The target is the protein component of ribonuclease P from Actinomycetota.

Target sequence: MPDTRRRKRGRLSRSAEFERAYRQGRSHSNRHLVVYAFARGTGEEPRLGVSVSRKVGGAVDRNRVKRLLREAYAAEVELVPAGHDVVVVARPSARELAEREGLQGVRAALRELLEKAGSR

Starting minibinder: SEEARREFEELLRKGPTFDELIELYERLFSRFMRAVERGELDADEIERFYYLFKRMNREIEAAFRREFAQ

Folding the sequences together gives this model.
Amino acid sequence: MPDTRRRKRGRLSRSAEFERAYRQGRSHSNRHLVVYAFARGTGEEPRLGVSVSRKVGGAVDRNRVKRLLREAYAAEVELVPAGHDVVVVARPSARELAEREGLQGVRAALRELLEKAGSR
Amino acid sequence: SEEARREFEELLRKGPTFDELIELYERLFSRFMRAVERGELDADEIERFYYLFKRMNREIEAAFRREFAQ
């Protein structure tokens, strides 16, 4: 195919672009959380999204769980491989975890899943 | 996610190239992450996006193999 600079860079350069741009997402879960990790090909800073199940409770309860998850993520962020975006979904039992064990319990649950996401 | 799925299905019907699939993936993923950040998606919607992206990744790999790796 006659082509532009991009195509003249050949199959090796194209393969590297493919691996940077294409990454299969992975998910890991435990009783309290689901973590979705998405490798990105090129790098804006890592992003975090947090969603809390409506079954957790009302807005106050959900906002508390969301805040704890953001704090827990910040404390464990070095476990996230560079170039990844992460989405954390809190299951209903996350409220009880937060009430019983506070930030430390939420950190432990999140850490478990982030370690799996980092190791592949 | 229904809109994103329709965009993907429409592109598939046209016989898309690797570049076209990558472009759509990047655009939809940016839109998805922004929607999560803004609290616009519930757990079921996030899961549906996750599986949509997995489908797109398979098509991207297939297009790459057809065009470059043989």

All structures and binding outcomes here are computer predictions, not measurements.

## Design 1: positions 33, 61 and 64

For Met33→Phe/Glu61→Arg/Phe64→Tyr in the binder, the model expected binding to rise over the starting design.

On the binder's second helix, Met33 had touched the target's strands at Arg47 and Val87. The broader Phe ring also reached Leu48, Gly49 and Asp85. On the third helix, Arg61 formed a salt bridge with target Glu19, though it sat near the like-charged Arg23, and Tyr64 moved from target Arg14 and Ser15 to Phe18. The pose shifted too, so no single substitution could take the credit. This became the parent sequence, the best so far and the base for further substitutions.

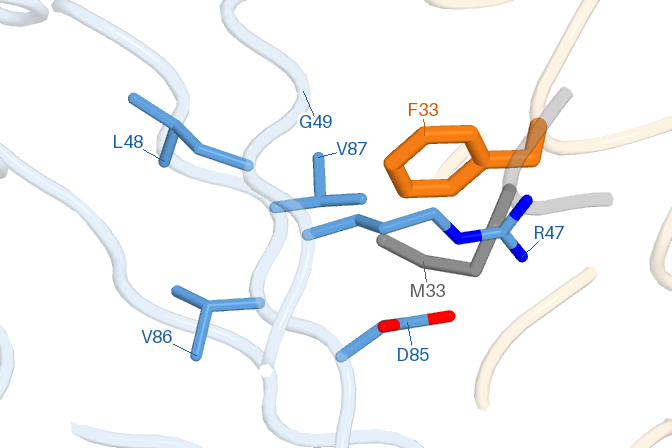
Met33→Phe by target Arg47, Gly49 and Val87, with the old side chain gray, the new one orange and target residues blue. The close-ups each come from a single predicted structure, whose polar contacts are dashed; the discussion ignores those that don't recur across predictions.

## Design 2: positions 50 and 68

Tyr50→Phe/Phe68→Tyr lowered the predicted affinity relative to the parent sequence.

Binder Tyr50, on the third helix, had hydrogen-bonded to the backbone of target Gly25 and Ser27. Phe, lacking the hydroxyl, lost those bonds but stayed against Tyr36 and Phe38. Near the binder's end, Tyr68 gained a backbone hydrogen bond with target Arg11. The pose moved and some contacts with the target's helix disappeared, leaving the cause unclear. Neither substitution was kept.

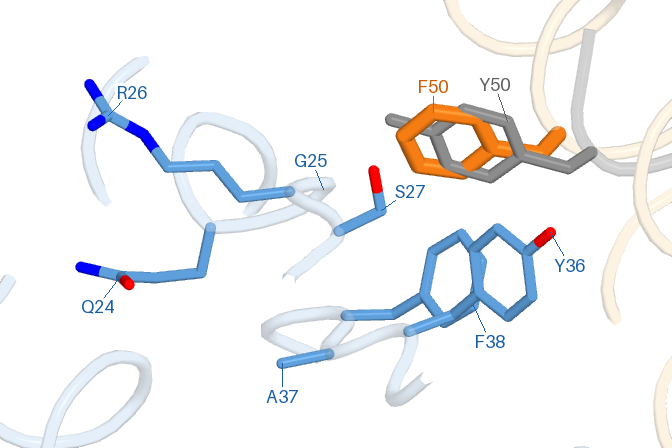
Tyr50→Phe beside target Gly25, Ser27, Tyr36 and Phe38.

## Design 3: positions 61, 68 and 70

The Arg61→Tyr/Phe68→Trp/Gln70→Glu variant was predicted to bind far less tightly than the parent sequence.

Tyr61 replaced the salt bridge to target Glu19 with a hydrogen bond and let go of Tyr22. Trp68 lay against target Arg11 and Leu12, while Glu70 found no lasting partner. Losing the charge pair may have mattered, though it was not tested alone.

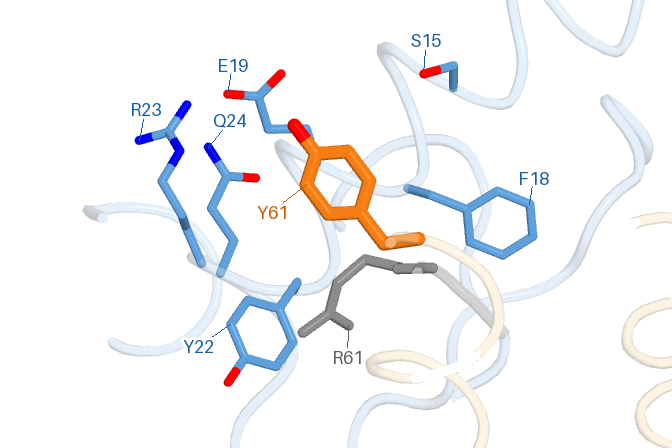
Arg61→Tyr near target Glu19, Tyr22 and Arg23.

## Design 4: positions 50 and 64

Next to the parent sequence, Tyr50→Thr/Tyr64→Glu bound far worse in the model.

The short Thr50 still touched target Tyr36 and Phe38 but no longer reached the stretch from Gln24 to Ser27. Glu64 left target Phe18 for a hydrogen bond with Ser15, and the pose shifted. Removing both rings probably cost more buried surface than the new polar contacts repaid.

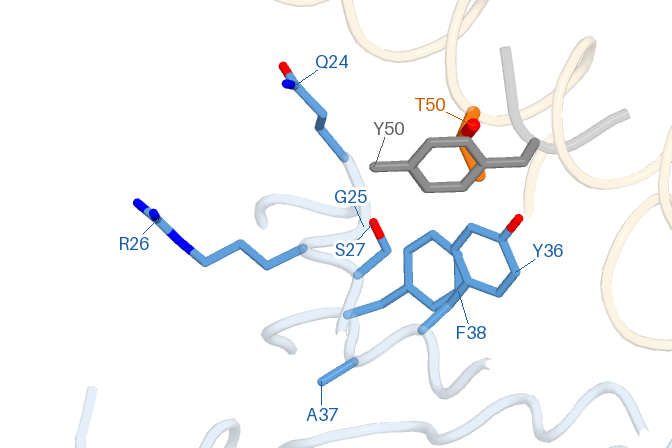
Tyr50→Thr by target Gln24 to Ser27, Tyr36 and Phe38.

## Design 5: position 29

The calculation for Phe29→Leu gave tighter binding.

On the second helix, Phe29 had contacted target Phe38, Arg40 and Asp85. Leu kept only Phe38, but binder Phe33, a turn away, gained target Phe38 and Val86, and binder Glu47 met target Tyr36. The smaller side chain may have let its neighbor settle onto the strands. This design became the parent sequence.

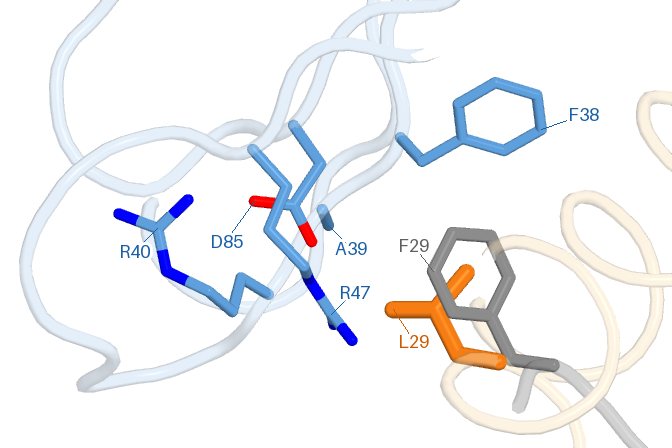
Phe29→Leu near target Phe38, Arg40 and Asp85.

## Design 6: positions 32 and 33

With Phe32→Tyr/Phe33→Ala, the binder was predicted to fall far short of the parent sequence.

Tyr32 preserved the contacts with target Phe38 and Val87. Ala33, however, retained only Arg47 from the broad patch that Phe had covered. A methyl group cannot fill a ring's space, making this the likelier source of the loss.

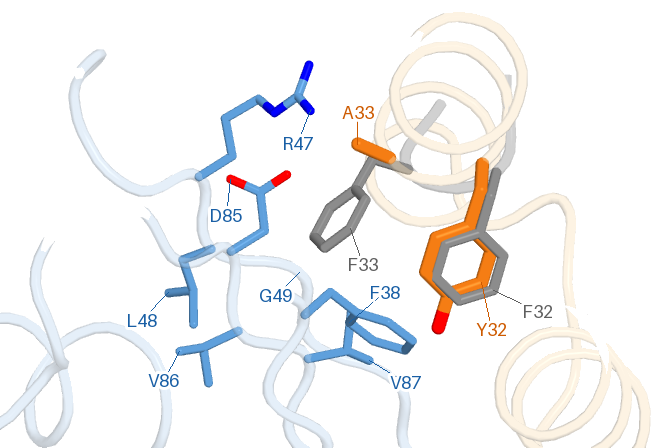
Phe33→Ala and Phe32→Tyr by target Phe38, Arg47 and Val87.

## Design 7: positions 46, 53 and 57

For Ile46→Lys/Phe53→Val/Asn57→His, the model expected binding to fall steeply.

In the parent sequence's third helix, Ile46 had rested on target Tyr36, Val87 and Val89, Phe53 on Phe38, and Asn57 on Tyr22. The variant could not be placed reliably, so its contacts were unknown. Putting a charge on a hydrophobic patch was one plausible problem, and shrinking Phe53 another.

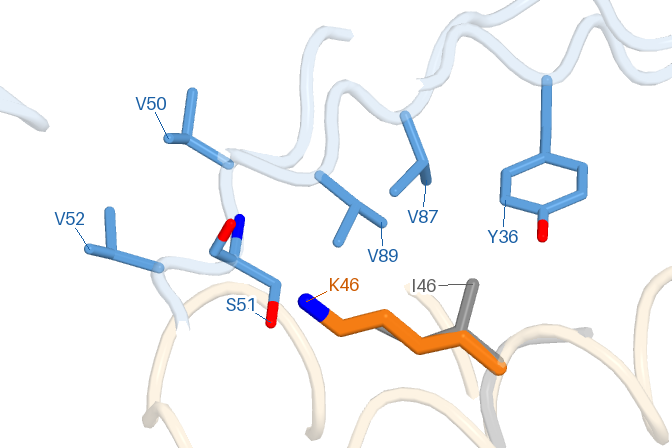
Ile46→Lys, laid onto the earlier design's pose, near target Tyr36, Val87 and Val89.

## Design 8: positions 26 and 50

Glu26→Asn/Tyr50→Phe raised the predicted affinity.

On the second helix, Glu26 had only grazed target Tyr22, whereas Asn hydrogen-bonded to Thr42 in a target loop. Phe50 again gave up the backbone hydrogen bonds while covering Gly25 to Ser27, Tyr36 and Phe38. Because Tyr50→Phe had also appeared in the weaker design 2, its effect may have depended on the accompanying changes, or Asn26 may have supplied the gain. Both substitutions entered the parent sequence.

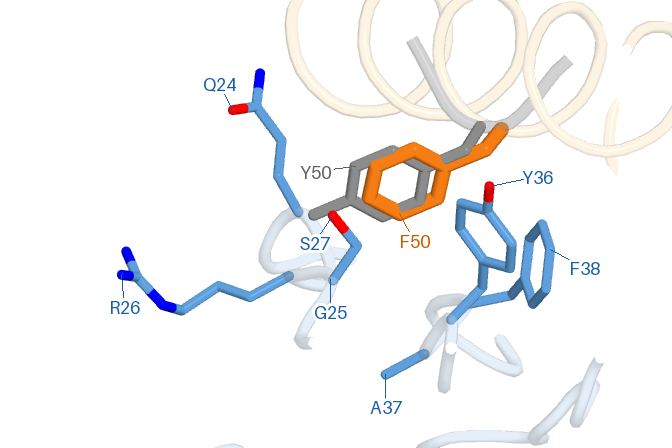
Tyr50→Phe against target Gly25, Arg26, Ser27, Tyr36 and Phe38.

## Design 9: positions 50 and 57

The Phe50→Ile/Asn57→Ser variant was predicted to bind much less tightly than the parent sequence.

Like Thr before it, Ile50 reached only target Tyr36 and Phe38, suggesting that hydrophobicity could not replace a ring's reach. Ser57 traded target Tyr22 and Gln24 for a hydrogen bond to the Ala21 backbone. The pose shifted, and binder Ile22 and Tyr25 also lost target Tyr22.

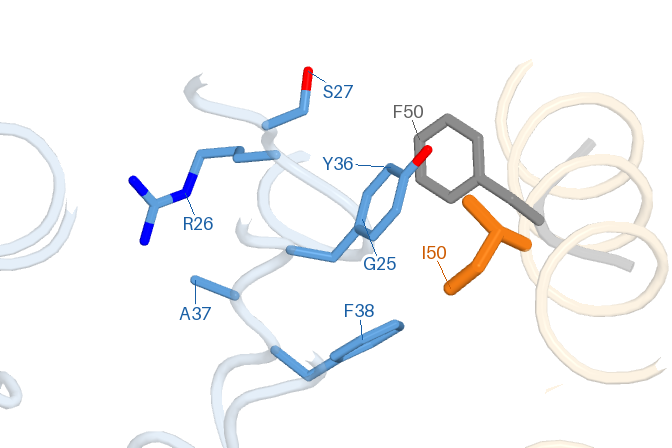
Phe50→Ile by target Gly25 to Ser27, Tyr36 and Phe38.

## Design 10: positions 50 and 57

Compared with the parent sequence, Phe50→Tyr/Asn57→Gln bound worse in the model.

Tyr50 restored hydrogen bonds to the target backbone from Gly25 to Ser27. The longer Gln57, though, lost target Gln24 and only brushed Tyr22. The extra bonds did not ensure a gain, perhaps because Gln fitted poorly.

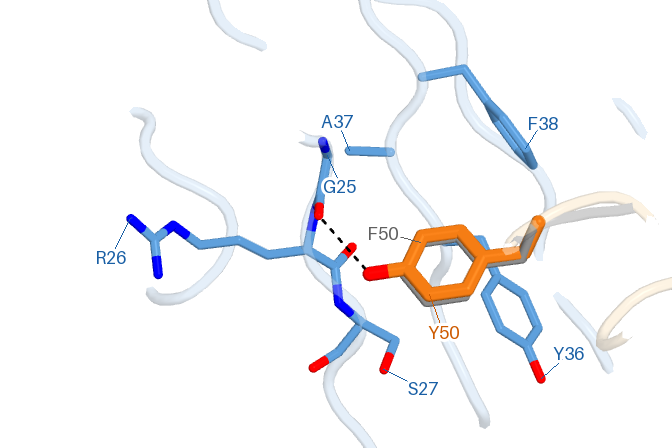
Phe50→Tyr beside target Gly25, Arg26 and Ser27.

## Design 11: positions 18 and 46

The computed result for Phe18→Met/Ile46→Tyr was much weaker binding.

Binder Met18, on the second helix, kept the contact with the target's own Phe18. Tyr46 retained target Tyr36, Val87 and Val89 and added a hydrogen bond to Ser51. These contacts did not explain the drop, although a bulky, polar ring might suit that patch less than a compact Ile.

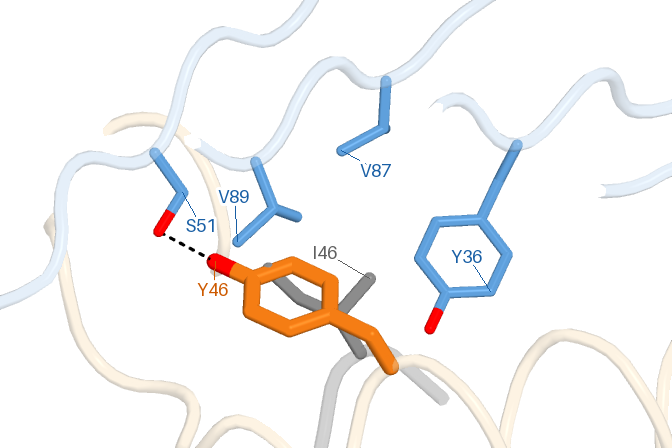
Ile46→Tyr among target Tyr36, Ser51, Val87 and Val89.

## Design 12: positions 19 and 68

With Asp19→His/Phe68→Glu, the binder was predicted to perform much like the parent sequence.

Neither Asp nor His at position 19 held a steady contact with the target. Phe68 had none either, and Glu merely skimmed target Arg11. Both positions seemed peripheral in this pose, and the parent sequence stayed unchanged.

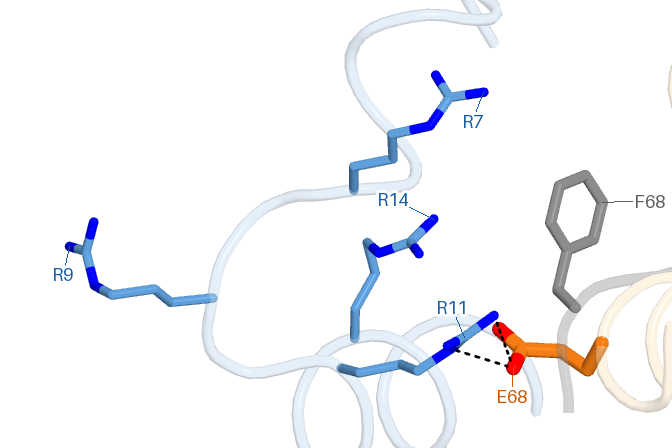
Phe68→Glu near target Arg7, Arg9, Arg11 and Arg14.

## Design 13: position 18

For Phe18→Leu, the model expected binding to hold about level.

Leu touched target Phe18 just as the ring had, and binder Ile22 joined that contact. An aromatic side chain was apparently unnecessary here, which cast further suspicion on Tyr46 in design 11. The substitution was not carried forward.

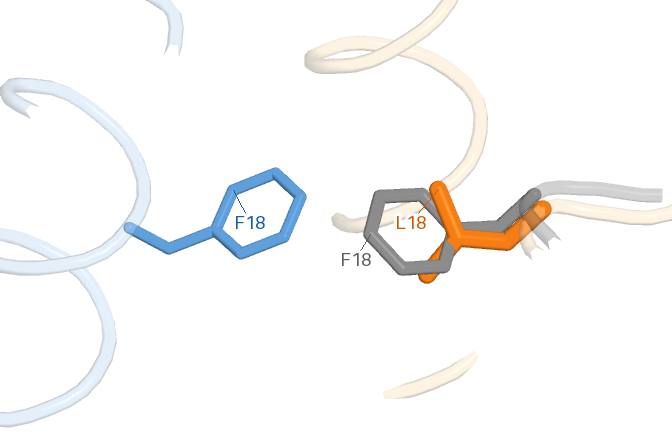
Binder Phe18→Leu against target Phe18.

## Design 14: positions 29 and 33

Leu29→Ile/Phe33→Ala reduced the predicted affinity relative to the parent sequence.

Ile29 kept target Phe38 but lost Arg47, and Ala33 made no lasting contact with the target. A new salt bridge between binder Arg34 and target Glu45 was not enough to compensate. As in design 6, the missing ring was the likely cause.

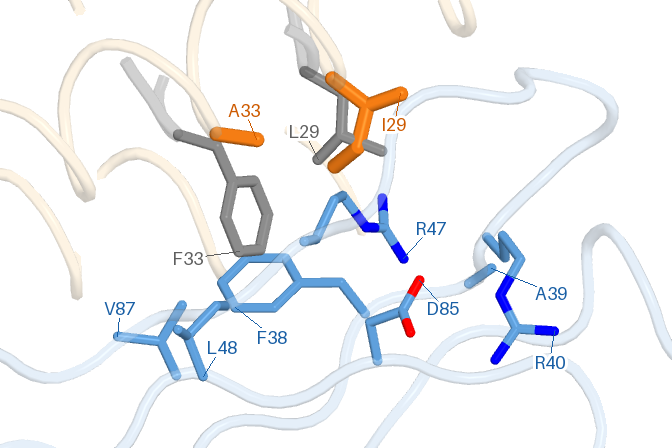
Phe33→Ala and Leu29→Ile near target Phe38, Arg47 and Val87.

## Design 15: position 36

The Val36→Trp variant was predicted to bind far less tightly than the parent sequence.

Val36, on the second helix, had sat against target Gly49 and Val87. With Trp, the model found no trustworthy arrangement of the complex. Glycine lets a helix approach a strand closely, so there was probably no room for an indole ring.

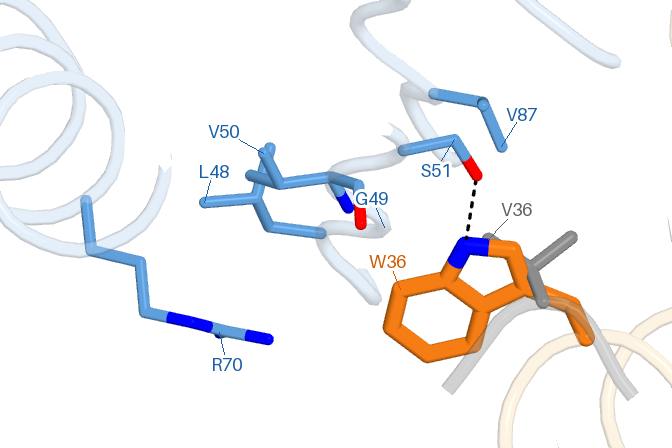
Val36→Trp by target Gly49, Val50 and Val87.

## Design 16: positions 29 and 43

Set against the parent sequence, Leu29→Phe/Ala43→Leu bound much worse in the model.

Ala43, on the third helix, had scarcely reached target Val89, while Leu contacted both Val89 and Tyr36. Phe29 regained target Asp85 but lost Arg47, and binder Phe33 lost target Phe38 and Val86. That mirrored design 5 and supported the idea of crowding, although Leu43 may also have contributed.

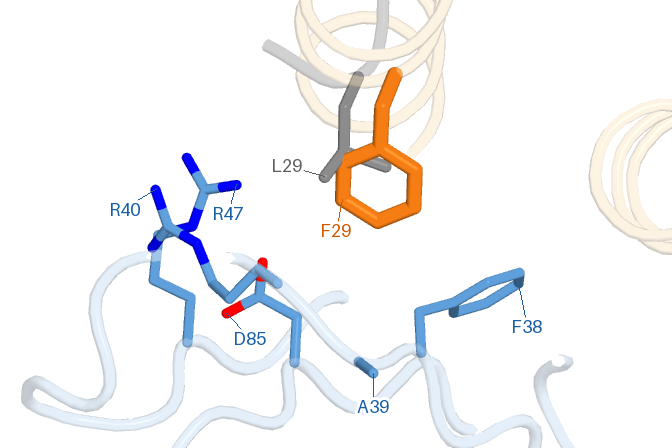
Leu29→Phe near target Phe38, Arg47 and Asp85.

## Design 17: positions 33, 61 and 68

The calculation for Phe33→Tyr/Arg61→Tyr/Phe68→Ala gave far weaker binding.

Tyr33 kept most of the ring's contacts and hydrogen-bonded to the backbone of target Val86, but lost Phe38. Tyr61 again gave up the Glu19 salt bridge and the Tyr22 contact. Position 68 stayed clear of the target, so the other substitutions were the likelier causes.

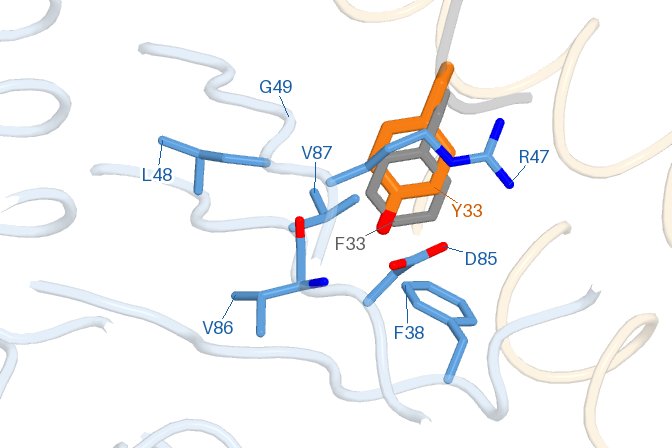
Phe33→Tyr by target Phe38, Arg47, Val86 and Val87.

## What the predictions favor

The best sequence overall was design 8, carrying Glu26→Asn/Phe29→Leu/Met33→Phe/Tyr50→Phe/Glu61→Arg/Phe64→Tyr. It was predicted to bind far better than the starting design, with a confidently modelled interface.

Final sequence: SEEARREFEELLRKGPTFDELIELYNRLLSRFFRAVERGELDADEIERFFYLFKRMNREIRAAYRREFAQ

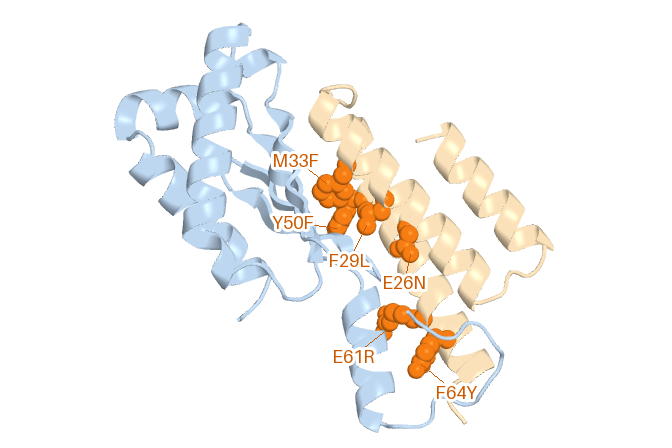
The final complex, with the target pale blue, the binder pale orange and side chains that differ from the start as orange spheres.

The predictions favored a closely fitted hydrophobic face over the target's strands, especially Tyr36, Phe38 and Val87. On the binder, that meant Phe33 for broad coverage, Leu rather than Phe beside it at position 29, and compact Val36 and Ile46, supported by Phe32 and Phe53. Position 50 appeared to need a ring long enough to reach target Gly25 to Ser27, with the hydroxyl optional.

Along the target's helix, the favored design paired binder Arg61 with target Glu19, Asn57 with Tyr22, and Tyr64 with Phe18. Binder Asn26 added a hydrogen bond to target Thr42. These preferences were less certain because none was tested alone. Binder position 18 accepted Leu as well as Phe, and positions 19 and 68 looked peripheral.

The predictions argued most directly against Trp at binder position 36 and Phe at 29. From combined substitutions, they also discouraged shrinking positions 33 or 50, placing Lys or Tyr at 46, and replacing Arg61 with Tyr. Added hydrogen bonds repeatedly failed to rescue designs that had lost hydrophobic contacts.